# Side-chain swaps in a nanobody against a DUF2218 protein

The target was a DUF2218 domain-containing protein from Actinomycetes.

Target sequence: MSDERSSTASVSTTSPERYAKQLAAHLGRRAQVRQIDGDTEITFDEGACLLQPGDNVLHLRASSRDEDGLAIVKDVVGRHLERFGQRHELRVDWHDE

Starting nanobody, numbered sequentially: QVKLEESGGGSVQTGGSLRLTCAASGRTSDIYAMGWFRQAPGKEREFVSGIYWVVGRAGYADSVKGRFTISRDNAKNTVDLQMNSLKPEDTAIYYCAAIDLDNFGVRLEDFGYWGQGTQVTVSS

A model of the two together, with the target as the first chain:
């Protein structure tokens, strides 16, 4: 627990629930997806990412036991979200904690 | 579409060194990982080394650990394989390969882009 590393991003969008569902569906082909009270947790071998829809924002929290795993989770989730939101120029800016 | 082109192959005596380079072009922003495979005559293609694009974490087949080093240069869109202490058993065609982000795994079947190969020959 004390060795967990995390990073967060808040992605402005009018469609936070749609993008969360799209990420879950696509990444769920190879990662484990769990629903938690309207939030979505996606678990990878390298770590996990929590997707929390809010008002015109999708909050992301990536976590891992090590810095490389955290970077991999951020990369997979972030690049896929940016691809899905390319038409609307979505940007995922991570802030390590 | 990602295109991969290998260079640096050739002939060397046992104990020698070679450096292979793979240059990626096209939609290189889609690359998740890159790696090297090899195929000796009459043998199946086998994994040699791979590297994550974002973090540089590398993996190696047991037969090359300690002798081969993979590295990448994101700015040049290249991956290199430094091969030291070469043995006749390393003789093969070496292929560069890449994994697209859509296949964000590290399994051998996830490599979907392939180069044409470069010959490495290690003489006794």
């Amino acid at each position: 627990m004390s060795d967990e590393r995390s990073s967060t991003a808040s992605v402005s969008t009018t469609s936070p629930e749609r993008y969360a569902k799209q990420l879950a569906a696509h990444l769920g082909r190879r990662a484990q997806v769990r629903q938690i009270d309207g939030d979505t947790e996606i678990t990878f071998d390298e770590g996990a990412c929590l997707l929390q829809p809010g008002d015109n924002v999708l909050h992301l929290r990536a976590s891992s036991r090590d810095e490389d795993g955290l970077a991999i989770v951020k990369d997979v989730v972030g690049r896929h979200l940016e691809r899905f939101g390319q038409r609307h120029e979505l940007r995922v800016d991570w802030h390590d904690e | 579409q990602v295109k991969l082109e290998e260079s640096g192959g050739g002939s060397v005596q046992t104990g020698g060194s070679l450096r292979l380079t793979c240059a990626a072009s096209g939609r290189t922003s889609d690359i998740y990982a890159m790696g090297w495979f090899r195929q000796a005559p009459g043998k199946e293609r086998e994994f040699v080394s791979g590297i994550y694009w974002v973090v540089g974490r590398a993996g190696y087949a047991d037969s090359v650990k300690g002798r081969f080093t993979i590295s990448r240069d994101n700015a040049k869109n290249t991956v290199d394989l430094q091969m030291n202490s070469l043995k006749p058993e390393d003789t093969a065609i070496y292929y560069c390969a890449a994994i697209d982000l859509d296949n964000f795994g590290v399994r051998l079947e996830d490599f979907g882009y392939w180069g044409q190969g470069t010959q490495v020959t290690v003489s006794s």

All structures and binding outcomes here are computed predictions, with no affinity measurements behind them.

## Tyr32 to Phe, Phe104 to Leu and Leu108 to Pro

Together, these swaps were expected to reduce affinity relative to the starting design. In CDR1, Tyr32 had rested against target Ile72 and Val76, while Phe32 reached only Val76. In CDR3, Phe104 had nestled among target Leu27, Arg30, Phe44, Val76 and His80, but the smaller leucine made no lasting contact. Position 108 stayed off the target with either residue. Losing the Phe104 ring was a plausible cause, though no mutant tested it alone.

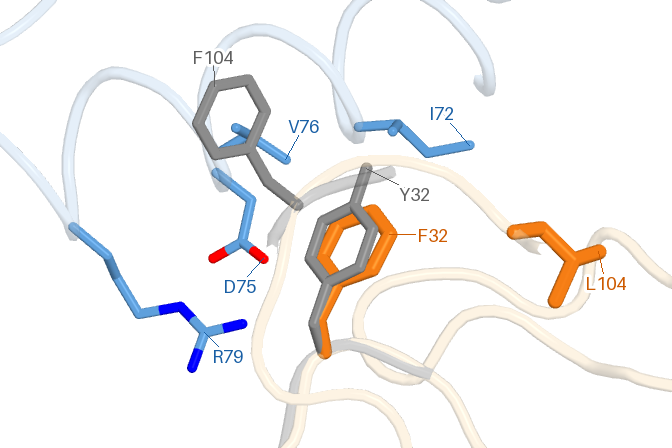
Phe104 to Leu and Tyr32 to Phe near target Ile72, Asp75, Val76 and Arg79, with the old binder overlaid on the new pose (old side chains gray, new ones orange, target residues blue). In every panel, a dashed line is a polar contact in that particular model; the text follows the consensus of the predictions, so the two can differ.

## Asp102 to His

This CDR3 swap was predicted to be harmful. Asp102 had made a hydrogen bond to target His26, a backbone hydrogen bond to Arg29 and a salt bridge to Arg83. Histidine lay against His26 and formed backbone bonds with His26 and Arg29, but the salt bridge disappeared. This basic patch probably suited a small carboxylate better than a largely neutral ring.

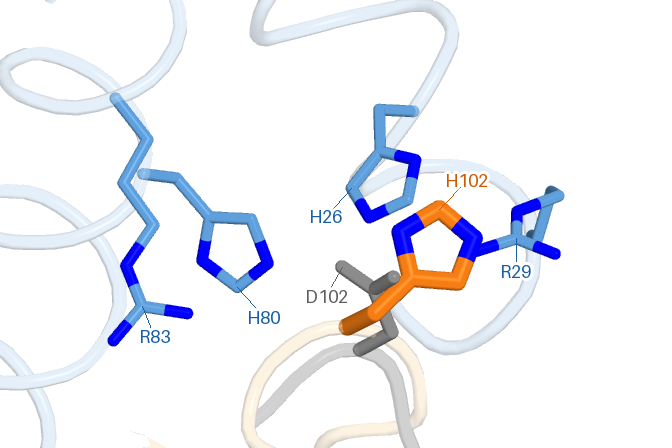
Asp102 to His, with target His26, Arg29, His80 and Arg83.

## Leu101 to Gln

The Gln101 mutant was expected to be a much weaker binder. Leu101, in CDR3, had lain across the target's helical Arg79, His80 and Arg83. Glutamine touched only Arg79, to which it also hydrogen-bonded, and binder Asp100 lost its salt bridge to Arg83. Arginine has a nonpolar stem beneath its charged tip, and covering such surface apparently mattered more than adding a polar bond.

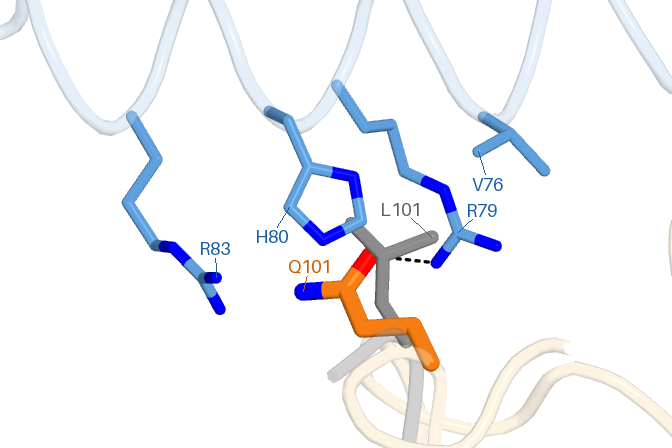
Leu101 to Gln, with target Val76, Arg79, His80 and Arg83.

## Tyr32 to Arg

Arginine here was expected to reduce affinity sharply. Tyrosine had covered target Ile72 and Val76, whereas the mutant could not be placed reliably on the target. A flexible, charged side chain was probably a poor partner for these hydrophobic residues, especially with target Arg79 nearby.

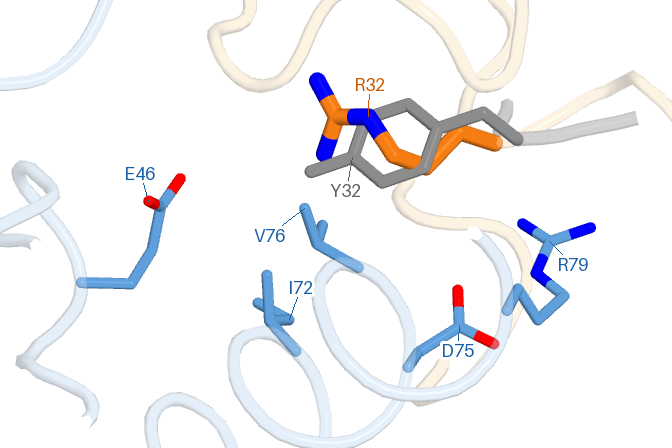
Tyr32 to Arg, with target Glu46, Ile72, Asp75, Val76 and Arg79.

## Ser29 to Lys, Asp30 to Asn and Asp100 to Tyr

This combination was predicted to be harmful. Lys29 preserved serine's backbone hydrogen bond to target Arg79, but Asn30 and Tyr100 gave up the salt bridges that the aspartates had made with Arg83. Asn30 only grazed Arg79 and Arg83, and Tyr100 held no steady contact. Binder Asn103 gained a hydrogen bond to target Arg30, while binder Asp102 lost its bond to Arg29. Every swap made the binder more positive opposite an arginine-rich surface, a likely shared cost.

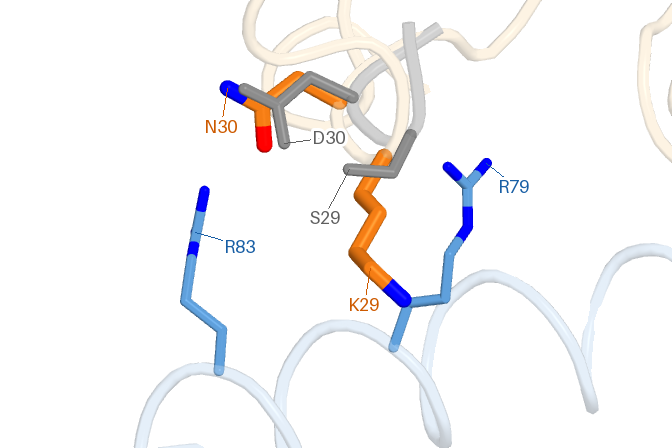
Asp30 to Asn and Ser29 to Lys, with target Arg79 and Arg83.

## Asp100 to Glu, Leu101 to Trp and Asp110 to Ser

A weaker binder was expected from these CDR3 swaps. Trp101 touched target Arg79, His80 and Arg83, as leucine had. Glu100 kept its charge but lost the bridge to Arg83, as did binder Asp30, and Ser110 replaced a salt bridge to target Arg30 with a hydrogen bond. Binder Phe104 gained a backbone bond to Arg30, and Val54 left target Asp75. The bulky indole may have disturbed the pairing around Arg83, but its effect was not isolated.

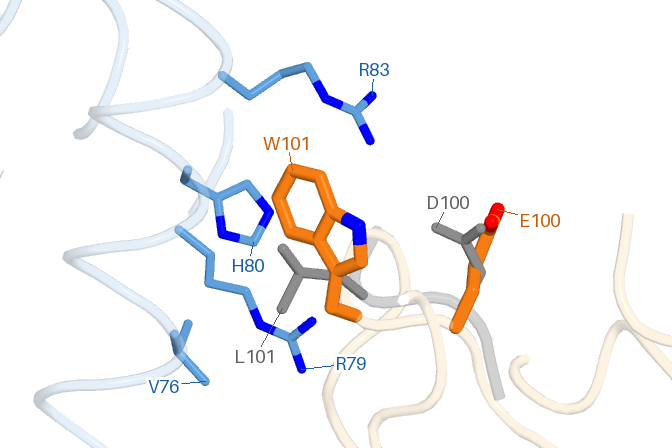
Leu101 to Trp and Asp100 to Glu, with target Val76, Arg79, His80 and Arg83.

## Asp110 to Ser

Alone, this swap was predicted to be harmless, though no improvement. The salt bridge to target Arg30 dwindled to a glancing contact, and binder Asp100 lost its bridge to Arg83. Nearby, binder Leu101 reached target Val76, Asp102 bonded to His80, and Phe104 traded His80 for target Ala31. Both bridges thus seemed dispensable, and the previous mutant's decline probably involved its other swaps.

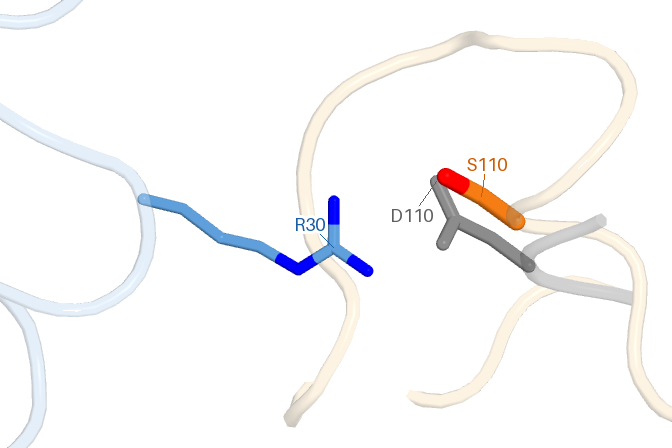
Asp110 to Ser, with target Arg30.

## Asn103 to Leu

Leucine at this CDR3 position was expected to leave affinity about the same. Asparagine had only brushed target Arg30, whereas leucine leaned against it and formed a backbone hydrogen bond. Meanwhile binder Asp100 parted from target Arg83, and Phe104 from His80. Gains and losses may have cancelled, and the starting design was retained.

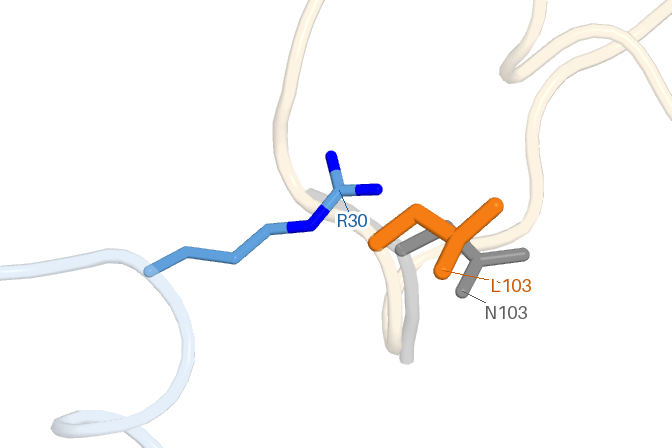
Asn103 to Leu, with target Arg30.

## Asp30 to Trp, Ile31 to Asp and Leu101 to Trp

This mutant was expected to be a far weaker binder. Previously, binder Asp30 had paired with target Arg83, Ile31 had made a backbone bond to Arg79, and Leu101 had covered both arginines and His80. No trustworthy pose emerged after the swaps. Crowding by the tryptophans or a charge at position 31 could each have contributed.

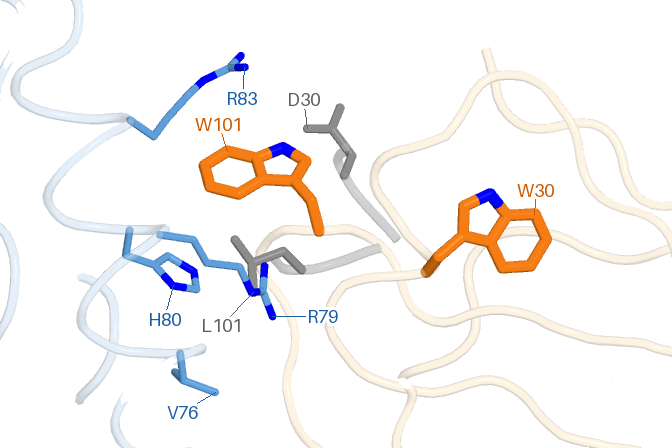
Leu101 to Trp and Asp30 to Trp, with target Val76, Arg79, His80 and Arg83.

## Tyr52 to Asp

This CDR2 swap was predicted to be very harmful. Tyr52 had hydrogen-bonded to Glu46 in a target loop and rested on helical Ile72. With aspartate, the binder's placement became uncertain. The short carboxylate probably left Ile72 uncovered while bringing a like charge toward Glu46.

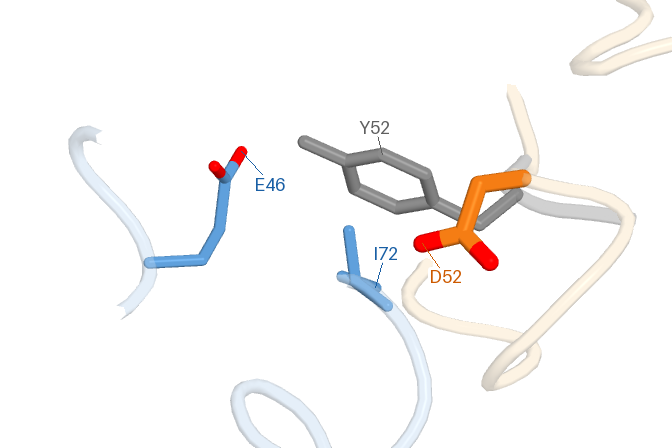
Tyr52 to Asp, overlaid on the earlier design's pose, with target Glu46 and Ile72.

## Arg57 to Met

Methionine was expected to enhance affinity, and this mutant became the best design so far. Arg57, in CDR2, had formed salt bridges with target Asp66 and Asp68, whereas Met57 simply lay against Asp68. Binder Val54 exchanged target Ile72 for Arg79, Val55 left Asp68, and Tyr52 lost its bond to Glu46. These contacts did not readily explain the gain, although a slimmer side chain may have let the loop settle differently.

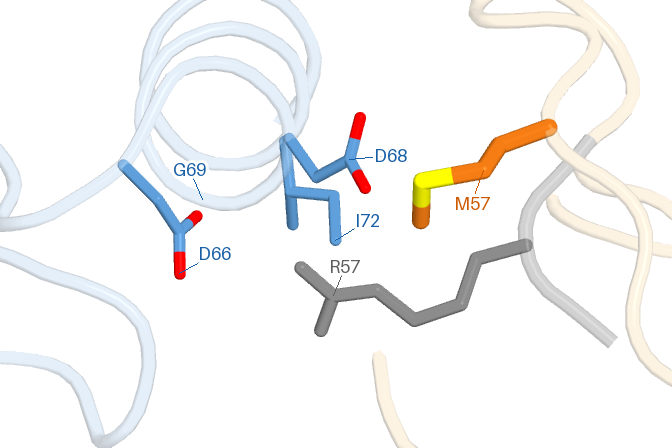
Arg57 to Met, with target Asp66, Asp68, Gly69 and Ile72.

## Ile31 to Met, Val55 to Ala and Asp102 to Val

Added to the Met57 design, these swaps were expected to reduce affinity greatly. Met31 kept the backbone bond to target Arg79, and Ala55 still touched Ala71 and Ile72. Val102 made backbone bonds with target His26 and Arg29 but lost aspartate's salt bridge to Arg83, and binder Leu101 also slipped off Arg83. The loss echoed that with His102, although the other swaps could have shared responsibility.

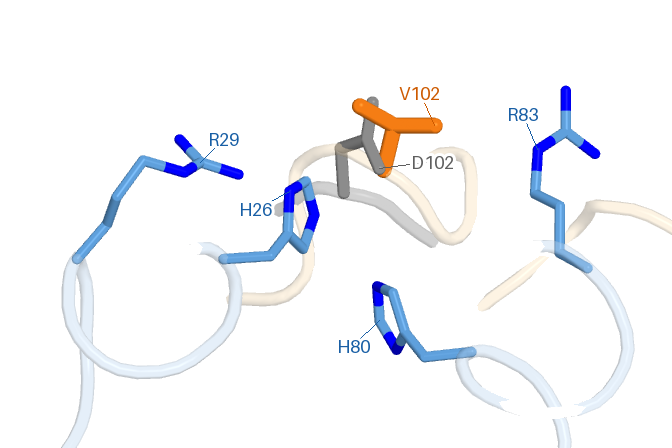
Asp102 to Val, with target His26, Arg29, His80 and Arg83.

## Ala33 to Tyr

This CDR1 swap was predicted to be helpful, and it joined Met57 in the best design so far. Neither alanine nor tyrosine touched the target consistently, so contacts offered no explanation. The ring may have braced the binding loops from within the nanobody.

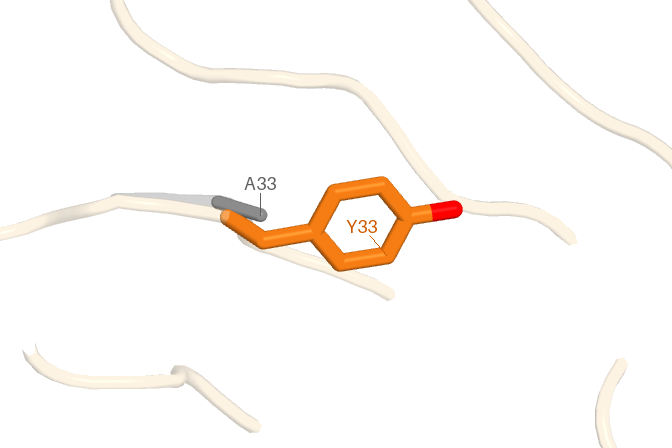
Ala33 to Tyr, with no target residue near enough to draw.

## Val54 to Tyr, Met57 to Lys and Asn103 to Ser

The resulting mutant was expected to be a stronger binder, and all three swaps were carried forward. Val54 had touched target Asp75 and Arg79, while Tyr54 lay against Arg79 alone. Lys57 rested on Asp68 as methionine had, restoring a positive charge beside it without a salt bridge. Ser103 turned a faint contact with target Arg30 into a backbone hydrogen bond. Leu103 had formed such a bond without benefit, so that bond could not simply take the credit.

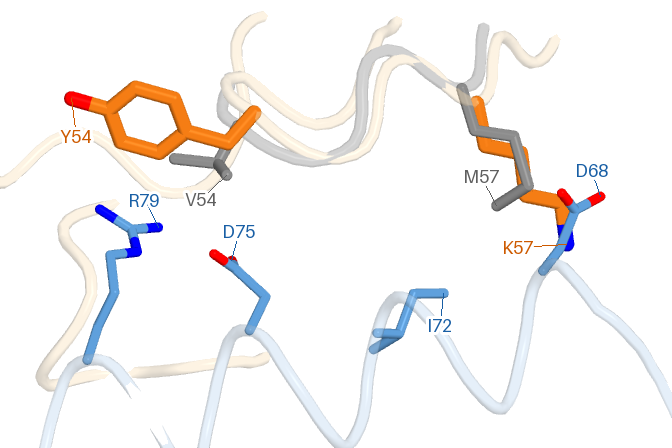
Val54 to Tyr and Met57 to Lys, with target Asp68, Ile72, Asp75 and Arg79.

## Tyr54 to Val

Restoring valine was predicted to be harmless but to bring no gain, so Tyr54 stayed. Valine kept the contact with target Arg79 and regained Asp75, which binder Val55 released. The preceding improvement therefore probably came from Lys57, Ser103 or both.

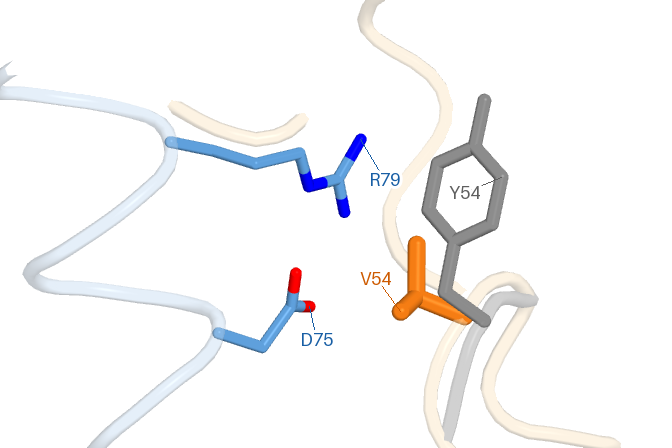
Tyr54 to Val, with target Asp75 and Arg79.

## Ile31 to Thr

Threonine was expected to reduce affinity severely, and no dependable pose was found. Ile31 had engaged target Arg79 through a backbone hydrogen bond, which threonine could in principle also make. The isoleucine side chain may instead have held CDR1 in shape, consistent with the poor predictions for the combinations containing Asp31 or Met31.

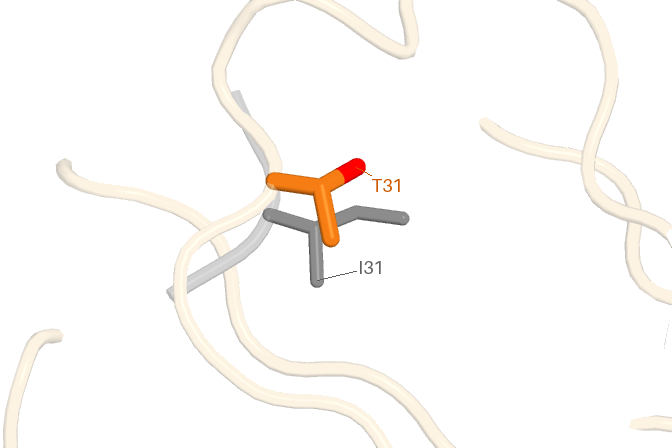
Ile31 to Thr, with no target residue close enough to show.

## What the target wanted from a binder

The best design overall differed from the start by Ala33 to Tyr, Val54 to Tyr, Arg57 to Lys and Asn103 to Ser. It had a confidently modelled interface and was expected to be a much stronger binder.

Final sequence: QVKLEESGGGSVQTGGSLRLTCAASGRTSDIYYMGWFRQAPGKEREFVSGIYWYVGKAGYADSVKGRFTISRDNAKNTVDLQMNSLKPEDTAIYYCAAIDLDSFGVRLEDFGYWGQGTQVTVSS

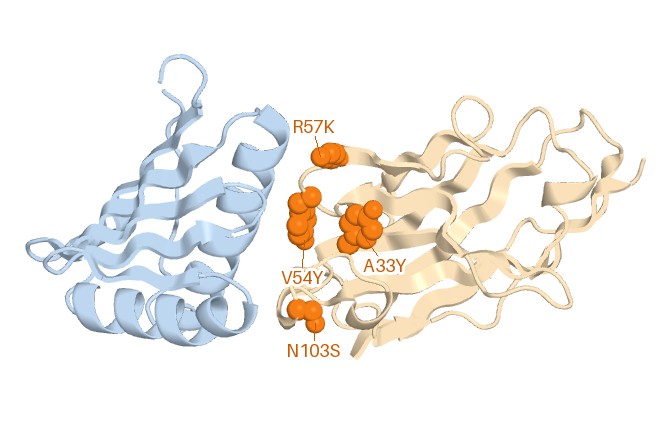
The final complex, with the target pale blue, the binder pale orange and the side chains that differ from the start as orange spheres.

The predictions favored nonpolar cover for the target's helices: binder Tyr32 on Val76, Tyr52 on Ile72, and Leu101 across Arg79, His80 and Arg83. Phe104 also appeared important, seated among target Leu27, Arg30, Phe44, Val76 and His80. They favored keeping Ile31, whose backbone met target Arg79, and Asp102 beside target His26. Binder Asp30 retained its pairing with Arg83, though it was never tested alone.

Elsewhere, the predictions preferred tyrosine at binder position 33, and methionine or, alongside Ser103, lysine at 57. Position 54 accepted valine or tyrosine, and 110 tolerated serine. The swaps to avoid were those placing a charge at 32 or 52, a polar side chain at 31 or 101, or a residue without the carboxylate at 102. Salt bridges alone were a poor guide, since several were lost at no predicted cost.